# Side-chain swaps in a minibinder against a MoaF-like domain-containing protein

Target, a MoaF-like domain-containing protein (possibly a single domain of it): MSKSFPYANRKFKLQMDNGLEVTNAYSGDGKTLNIEFLNGALKGTAMSVPFTWKAVTDKHFLISWQETDKSTVVHCDNFADKKSYAYYTMMDGSFFVMEGVIEEMA

Starting binder, 72 residues: SREREEALKVLFKSSSPAAVAFYALGFTAMYRSGASFEETKEEVRRVFKERGYPDEDAEALIELLRLYLEAN

Predicted starting complex, target first:
Amino acid sequence: MSKSFPYANRKFKLQMDNGLEVTNAYSGDGKTLNIEFLNGALKGTAMSVPFTWKAVTDKHFLISWQETDKSTVVHCDNFADKKSYAYYTMMDGSFFVMEGVIEEMA
Amino acid sequence: SREREEALKVLFKSSSPAAVAFYALGFTAMYRSGASFEETKEEVRRVFKERGYPDEDAEALIELLRLYLEAN
């Protein structure tokens, strides 16, 4: 038995302190995340990734995935308090840490 | 634009979209802080060579940046 992802079928806008703006849209089965870039040089580009999650508290969710090049992304998302933290480890050795606002879209 | 799509196609052969986005953010910030576009291009080339990317990837990012900065 696995727990269902509480935010399945929901879509969120993230606005991070490095200027990145994306949407994160979770599939109905809670297994796939669609990410679309809303600003910058990549505006309009989208990708879909399988993801894993764990509720660490009643508010804090670890959400993680790998991109096709095996770069690894970990978020700590507090949907209730609208706060997101993200850690991006890239296959070229780059490391990006950011935080920002996460809000559900209509 | 066709030029933008071609540049992205080159970049996505070897890089995740996240990596491209973060490089583009950093080089955009360099330009906005007062570097000339020529200086920005040279820094893209230097960084990409240091990180082991083929020259065509650096030129694709330069083209992507040019198109973005011209629109803004």

The target site combined strands bearing L20, F37, T45, M47, E67, Y88, M90, S94, F96 and M98 with loops holding G40 to K43 and the acidic D69 and D92. The binder had four helices. Below, target residues are marked as such, and all others belong to the binder.

All structures, and all verdicts on whether a swap helped, hurt or preserved binding, were computed rather than measured. Each candidate was made from and compared with the current lead, initially the starting binder.

## Y to I at position 68

Y68, on helix 4, rested against target G40 and A41. With isoleucine there, predicted affinity was far lower. I68 kept only target A41, suggesting that the shorter side chain could not cover the loop as the flat ring had. New contacts elsewhere with target Y88 and M90 did not compensate.

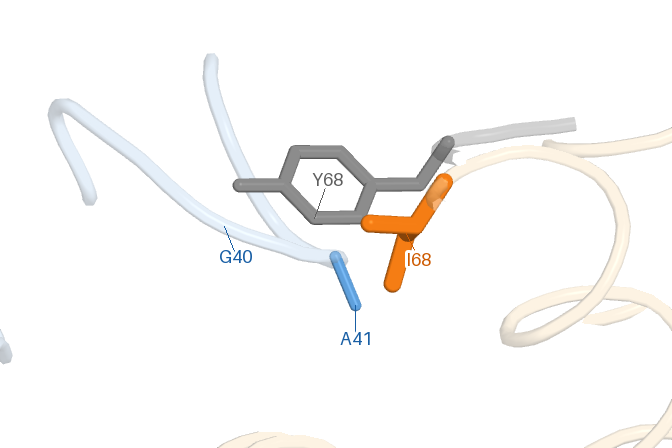
Y to I at position 68, with the old side chain gray, the new one orange and target G40 and A41 blue. In every panel, a dashed line is a polar contact in that particular model; the text goes by what most predictions agree on, which may be fewer bonds.

## S to R at position 16 and V to M at position 20

The loop residue S16 hydrogen-bonded to target E67 and, through its backbone, target D69; V20, on helix 2, touched target L42. This candidate came out far behind in the prediction and could not be placed reliably. Either longer side chain may have crowded the interface.

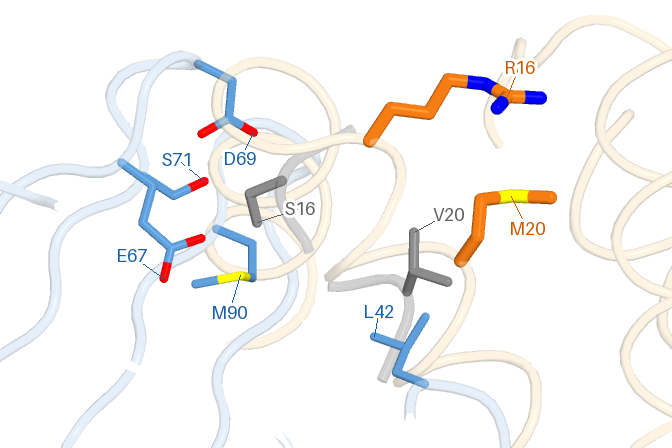
S to R at position 16 and V to M at position 20, overlaid on the earlier pose near target L42, E67 and D69.

## L to Y at position 64

L64, on helix 4, lay against target A41. Tyrosine was expected to reduce affinity sharply. No dependable binding arrangement emerged, so a poor fit of the rigid ring against the loop was only a guess.

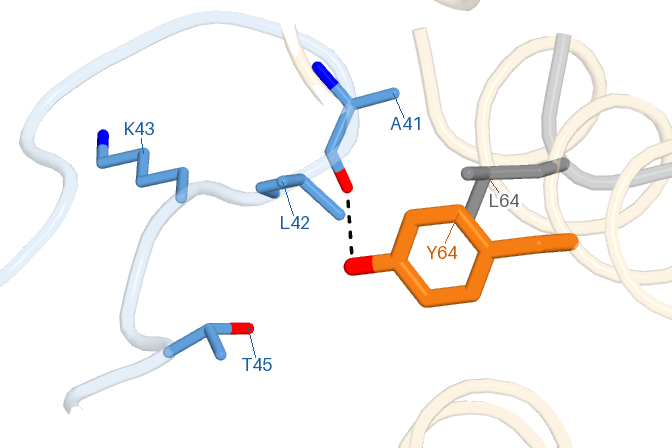
L to Y at position 64, near target A41, L42 and K43.

## R to S at position 4

From helix 1, R4 hydrogen-bonded to the backbone of target A41, L42 and K43. The swap to serine was predicted to destabilize the complex. S4 made no lasting contact, probably because it was too short to reach the loop.

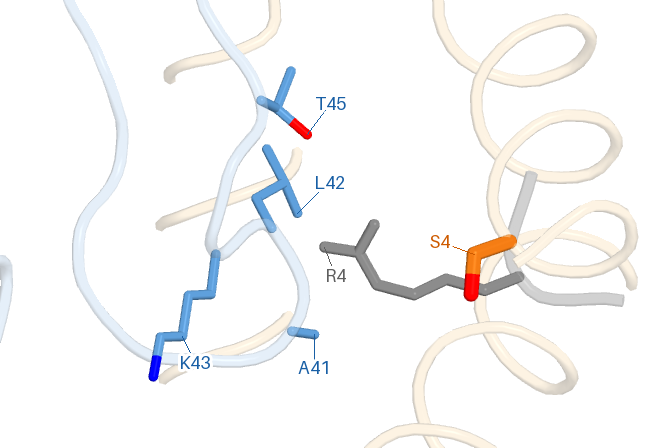
R to S at position 4, with target A41, L42 and K43.

## Y to E at position 23

Y23, on helix 2, formed hydrogen bonds with target D92 and S94. By the model, the glutamate candidate was much less likely to bind. E23 only grazed target F96, while Y53 lost target D92 and S16 lost its bond to target D69. Repulsion between glutamate and target D92 was a plausible cause.

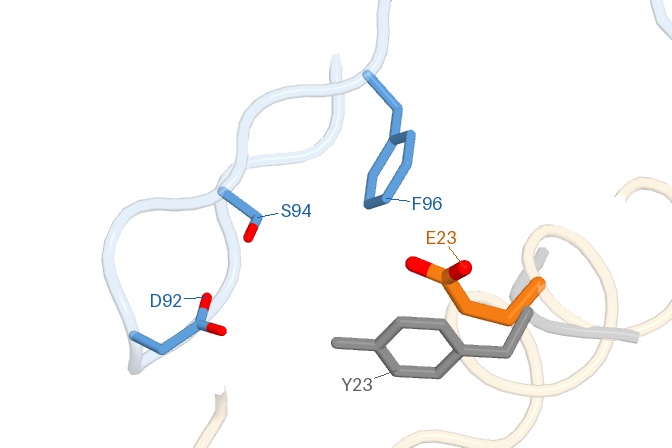
Y to E at position 23, beside target D92, S94 and F96.

## A to I at position 21 and Y to L at position 68

A21, on helix 2, sat against target F37 and L42, and Y68 covered target G40 and A41. Predicted affinity fell steeply, and the binder's placement was uncertain. Losing the ring at 68 had already been costly alone, so the part played by I21 remained unclear.

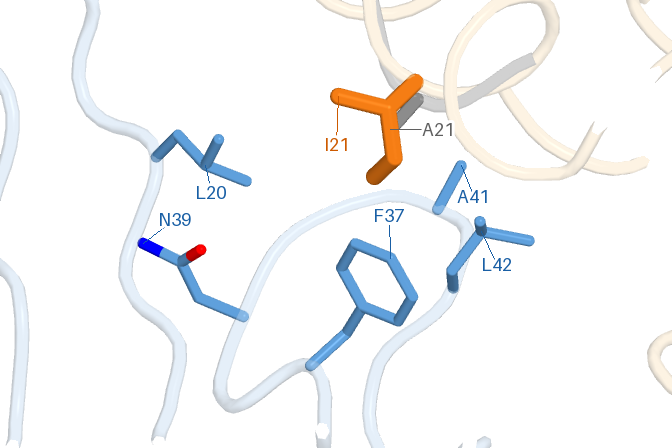
A to I at position 21, among target L20, F37 and L42.

## F to I at position 22 and R to P at position 51

F22, on helix 2, nestled among target L20, Y88, F96 and M98. R51, on helix 3, made a salt bridge to target D92 and a hydrogen bond to target S94. The candidate came out about level in the prediction and was not kept. I22 retained target Y88 and F96, P51 leaned on target D92, and L64 lost target A41. The contacts did not explain why these losses cost so little.

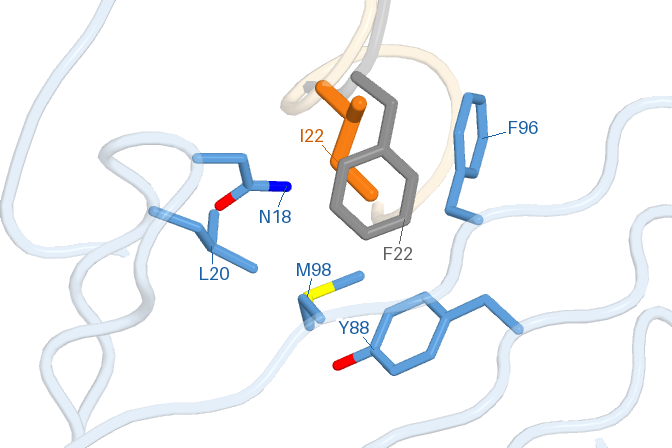
F to I at position 22, facing target L20, Y88, F96 and M98.

## A to T at position 18 and L to I at position 25

On helix 2, A18 touched target Y88 and L25 touched target L20. Together the swaps were expected to enhance affinity, and this candidate became the current lead. Both contacts persisted, and T18 added a hydrogen bond to target E67. Pairing a hydroxyl with that carboxylate may have helped, though neither swap was tested alone.

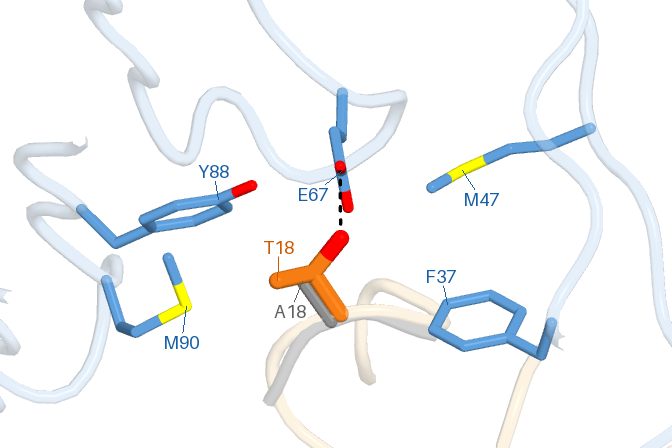
A to T at position 18, near target E67 and Y88.

## S to Y at position 14

S14, on helix 1, only brushed target D69. The tyrosine candidate came out ahead in the prediction and took over as the current lead. Y14 made the same marginal contact, leaving the gain unexplained.

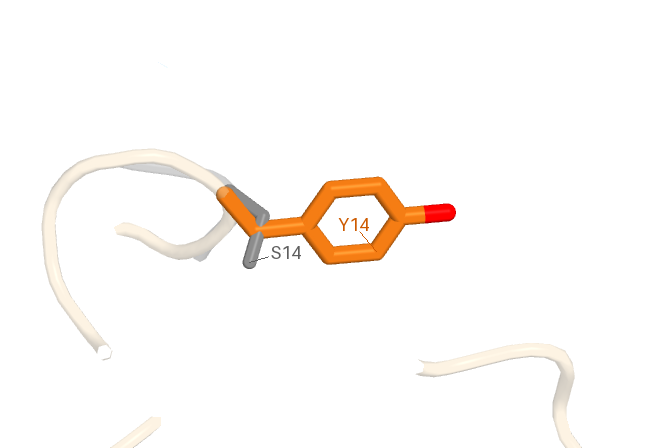
S to Y at position 14, with no target residue close enough to draw.

## V to W at position 20 and A to Y at position 21

Both old residues touched target L42, and A21 also met target F37. Predicted affinity was lower with the aromatic pair. Those contacts survived, and Y21 also reached target L20 and hydrogen-bonded to target N39 and the backbone of target G19. L8 gained target T45, but P17, I25 and L64 lost target F37, L20 and A41, respectively. The added bulk may have lifted neighbouring residues away.

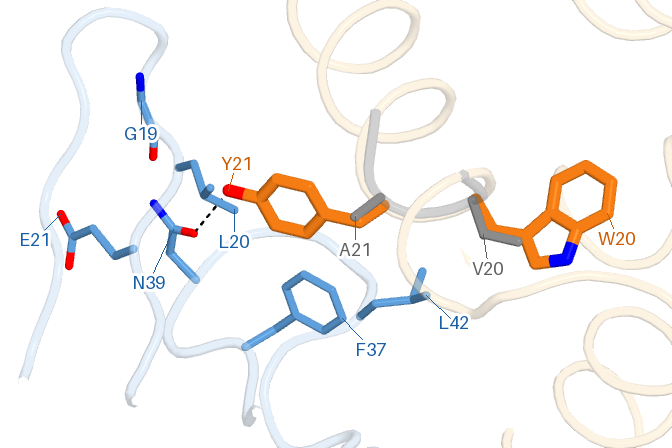
V to W at position 20 and A to Y at position 21, with target G19, L20, F37, N39 and L42.

## I to M at position 25

I25 rested on target L20. Methionine was predicted to stabilize the complex and was carried into the current lead. M25 touched target N18 and L20 only lightly. Its flexibility may have suited this spot, but the contacts offered no clear explanation.

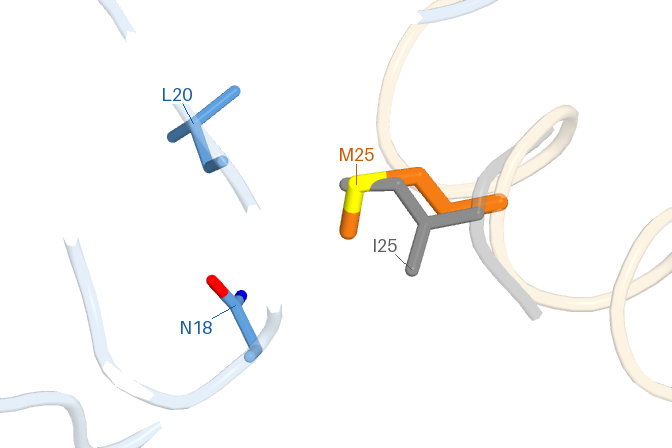
I to M at position 25, beside target N18 and L20.

## F to E at position 12 and A to S at position 19

F12, on helix 1, covered target L42 and T45, while the backbone of A19, on helix 2, hydrogen-bonded to target Y88. This candidate fell behind in the prediction. E12 had no persistent contact, although S19 added another bond to target Y88 and touched target M90, and M25 settled against target N18. Losing the ring's hydrophobic packing probably outweighed those additions.

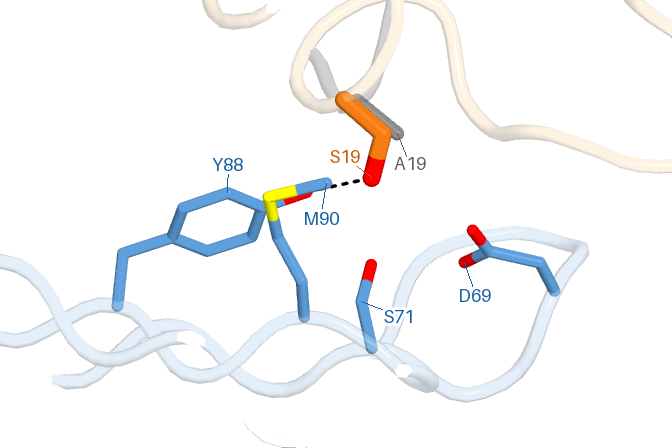
A to S at position 19, near target Y88 and M90.

## R to Y at position 4 and F to Y at position 22

In the current lead, R4 bonded to the backbone of target A41 and K43, and F22 contacted target L20, Y88, F96 and M98. The model rated this candidate less likely to bind. Y4 kept only the bond to target A41, Y22 added target M90, and Y53 gained a hydrogen bond to target D92. A looser hold on the loop could explain the result, though Y22 may have contributed.

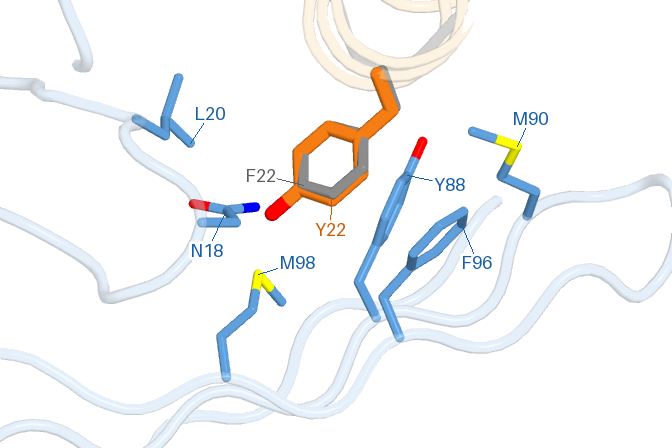
F to Y at position 22, among target L20, Y88, M90, F96 and M98.

## R to E at position 4

This swap again replaced the arginine bonded to target A41 and K43. It was expected to reduce affinity. E4 did not stay in contact with the target, presumably because a carboxylate cannot donate hydrogen bonds to backbone carbonyls as arginine can.

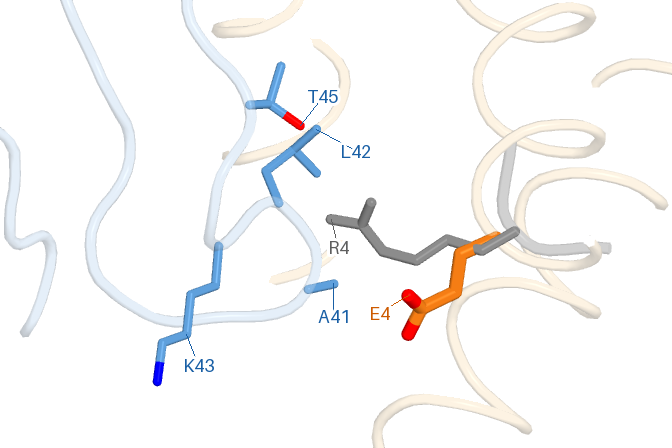
R to E at position 4, with target A41, L42 and K43.

## F to L at position 12 and L to W at position 64

F12 lay over target L42 and T45, and L64 met target A41. The pair was predicted to destabilize the complex greatly. W64 packed against target A41 and L42 and bonded to the backbone of target A41, but R4 lost its own bond there, and L12 made no sustained contact. The large indole may have competed with R4 for the loop.

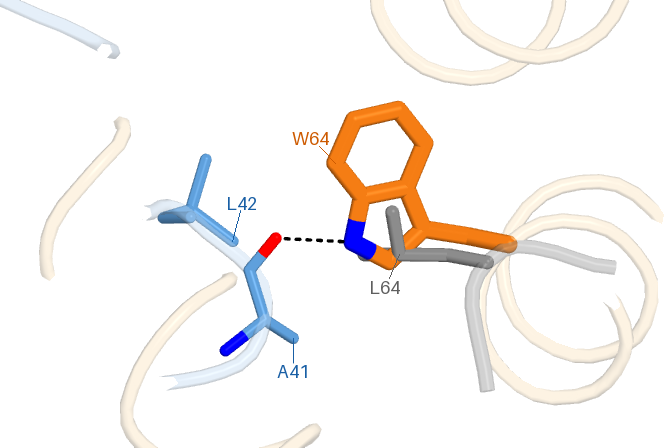
L to W at position 64, beside target A41 and L42.

## F to I at position 12 and L to F at position 64

The same residues were swapped, F12 over target L42 and T45 and L64 at target A41. Predicted affinity was far lower. I12 had no steady partner, and F64 reached target A41 and L42. R4 lost both loop bonds and P17 lost target F37, though F22 gained target M90 and Y53 gained target D92. A ring at 64 again seemed disruptive, but its cost could not be separated from losing F12.

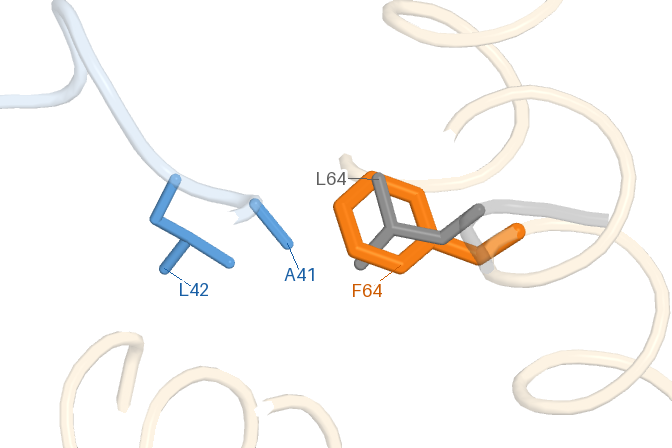
L to F at position 64, beside target A41 and L42.

## E to D at position 63

E63, on helix 4, had no regular contact with the target. Predicted affinity was essentially unchanged, and the current lead stayed. D63 was equally uninvolved and kept the charge, which probably explained the tolerance.

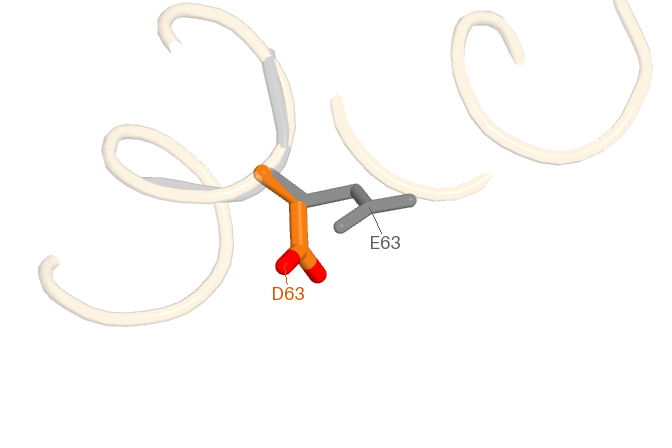
E to D at position 63, with no target residue near enough to show.

## The resulting design and what the predictions favored

Best design overall: SREREEALKVLFKYSSPTAVAFYAMGFTAMYRSGASFEETKEEVRRVFKERGYPDEDAEALIELLRLYLEAN

It carried A to T at position 18, S to Y at position 14 and, by way of isoleucine, L to M at position 25. It came out far ahead of the start in the prediction, with a confidently modelled interface.

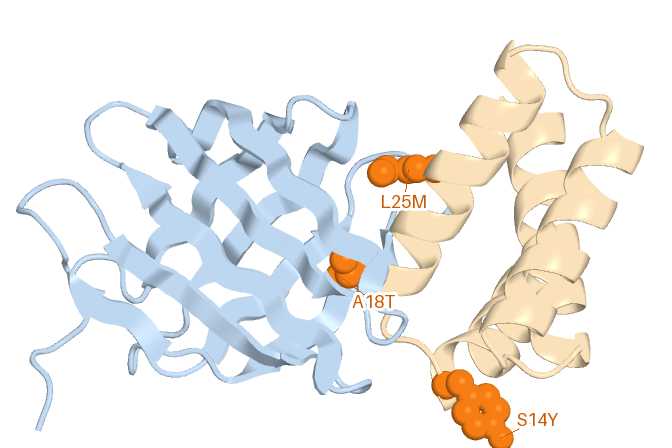
The final complex, with the target pale blue, the binder pale orange and side chains differing from the start as orange spheres.

The predictions favored a largely hydrophobic helix 2, with compact P17, V20 and A21 against target F37, L42 and M47, and F22 among target L20, Y88, F96 and M98, although isoleucine at 22 was tolerated in a paired swap. Hydroxyl groups suited the acidic residues: S16 and T18 for target E67, and Y23 for target D92. Y14 and M25 were preferred without a clear structural reason, while R51's salt bridge appeared dispensable.

Around target G40 to T45, the model preferred a long hydrogen-bond donor at 4, aromatic rings at 12 and 68, and leucine at 64. It disfavored candidates with glutamate at 4, 12 or 23, rings at 64, or larger residues at 16, 20 and 21, though several of these appeared only in pairs. Extra contacts generally brought no predicted benefit when established ones were lost.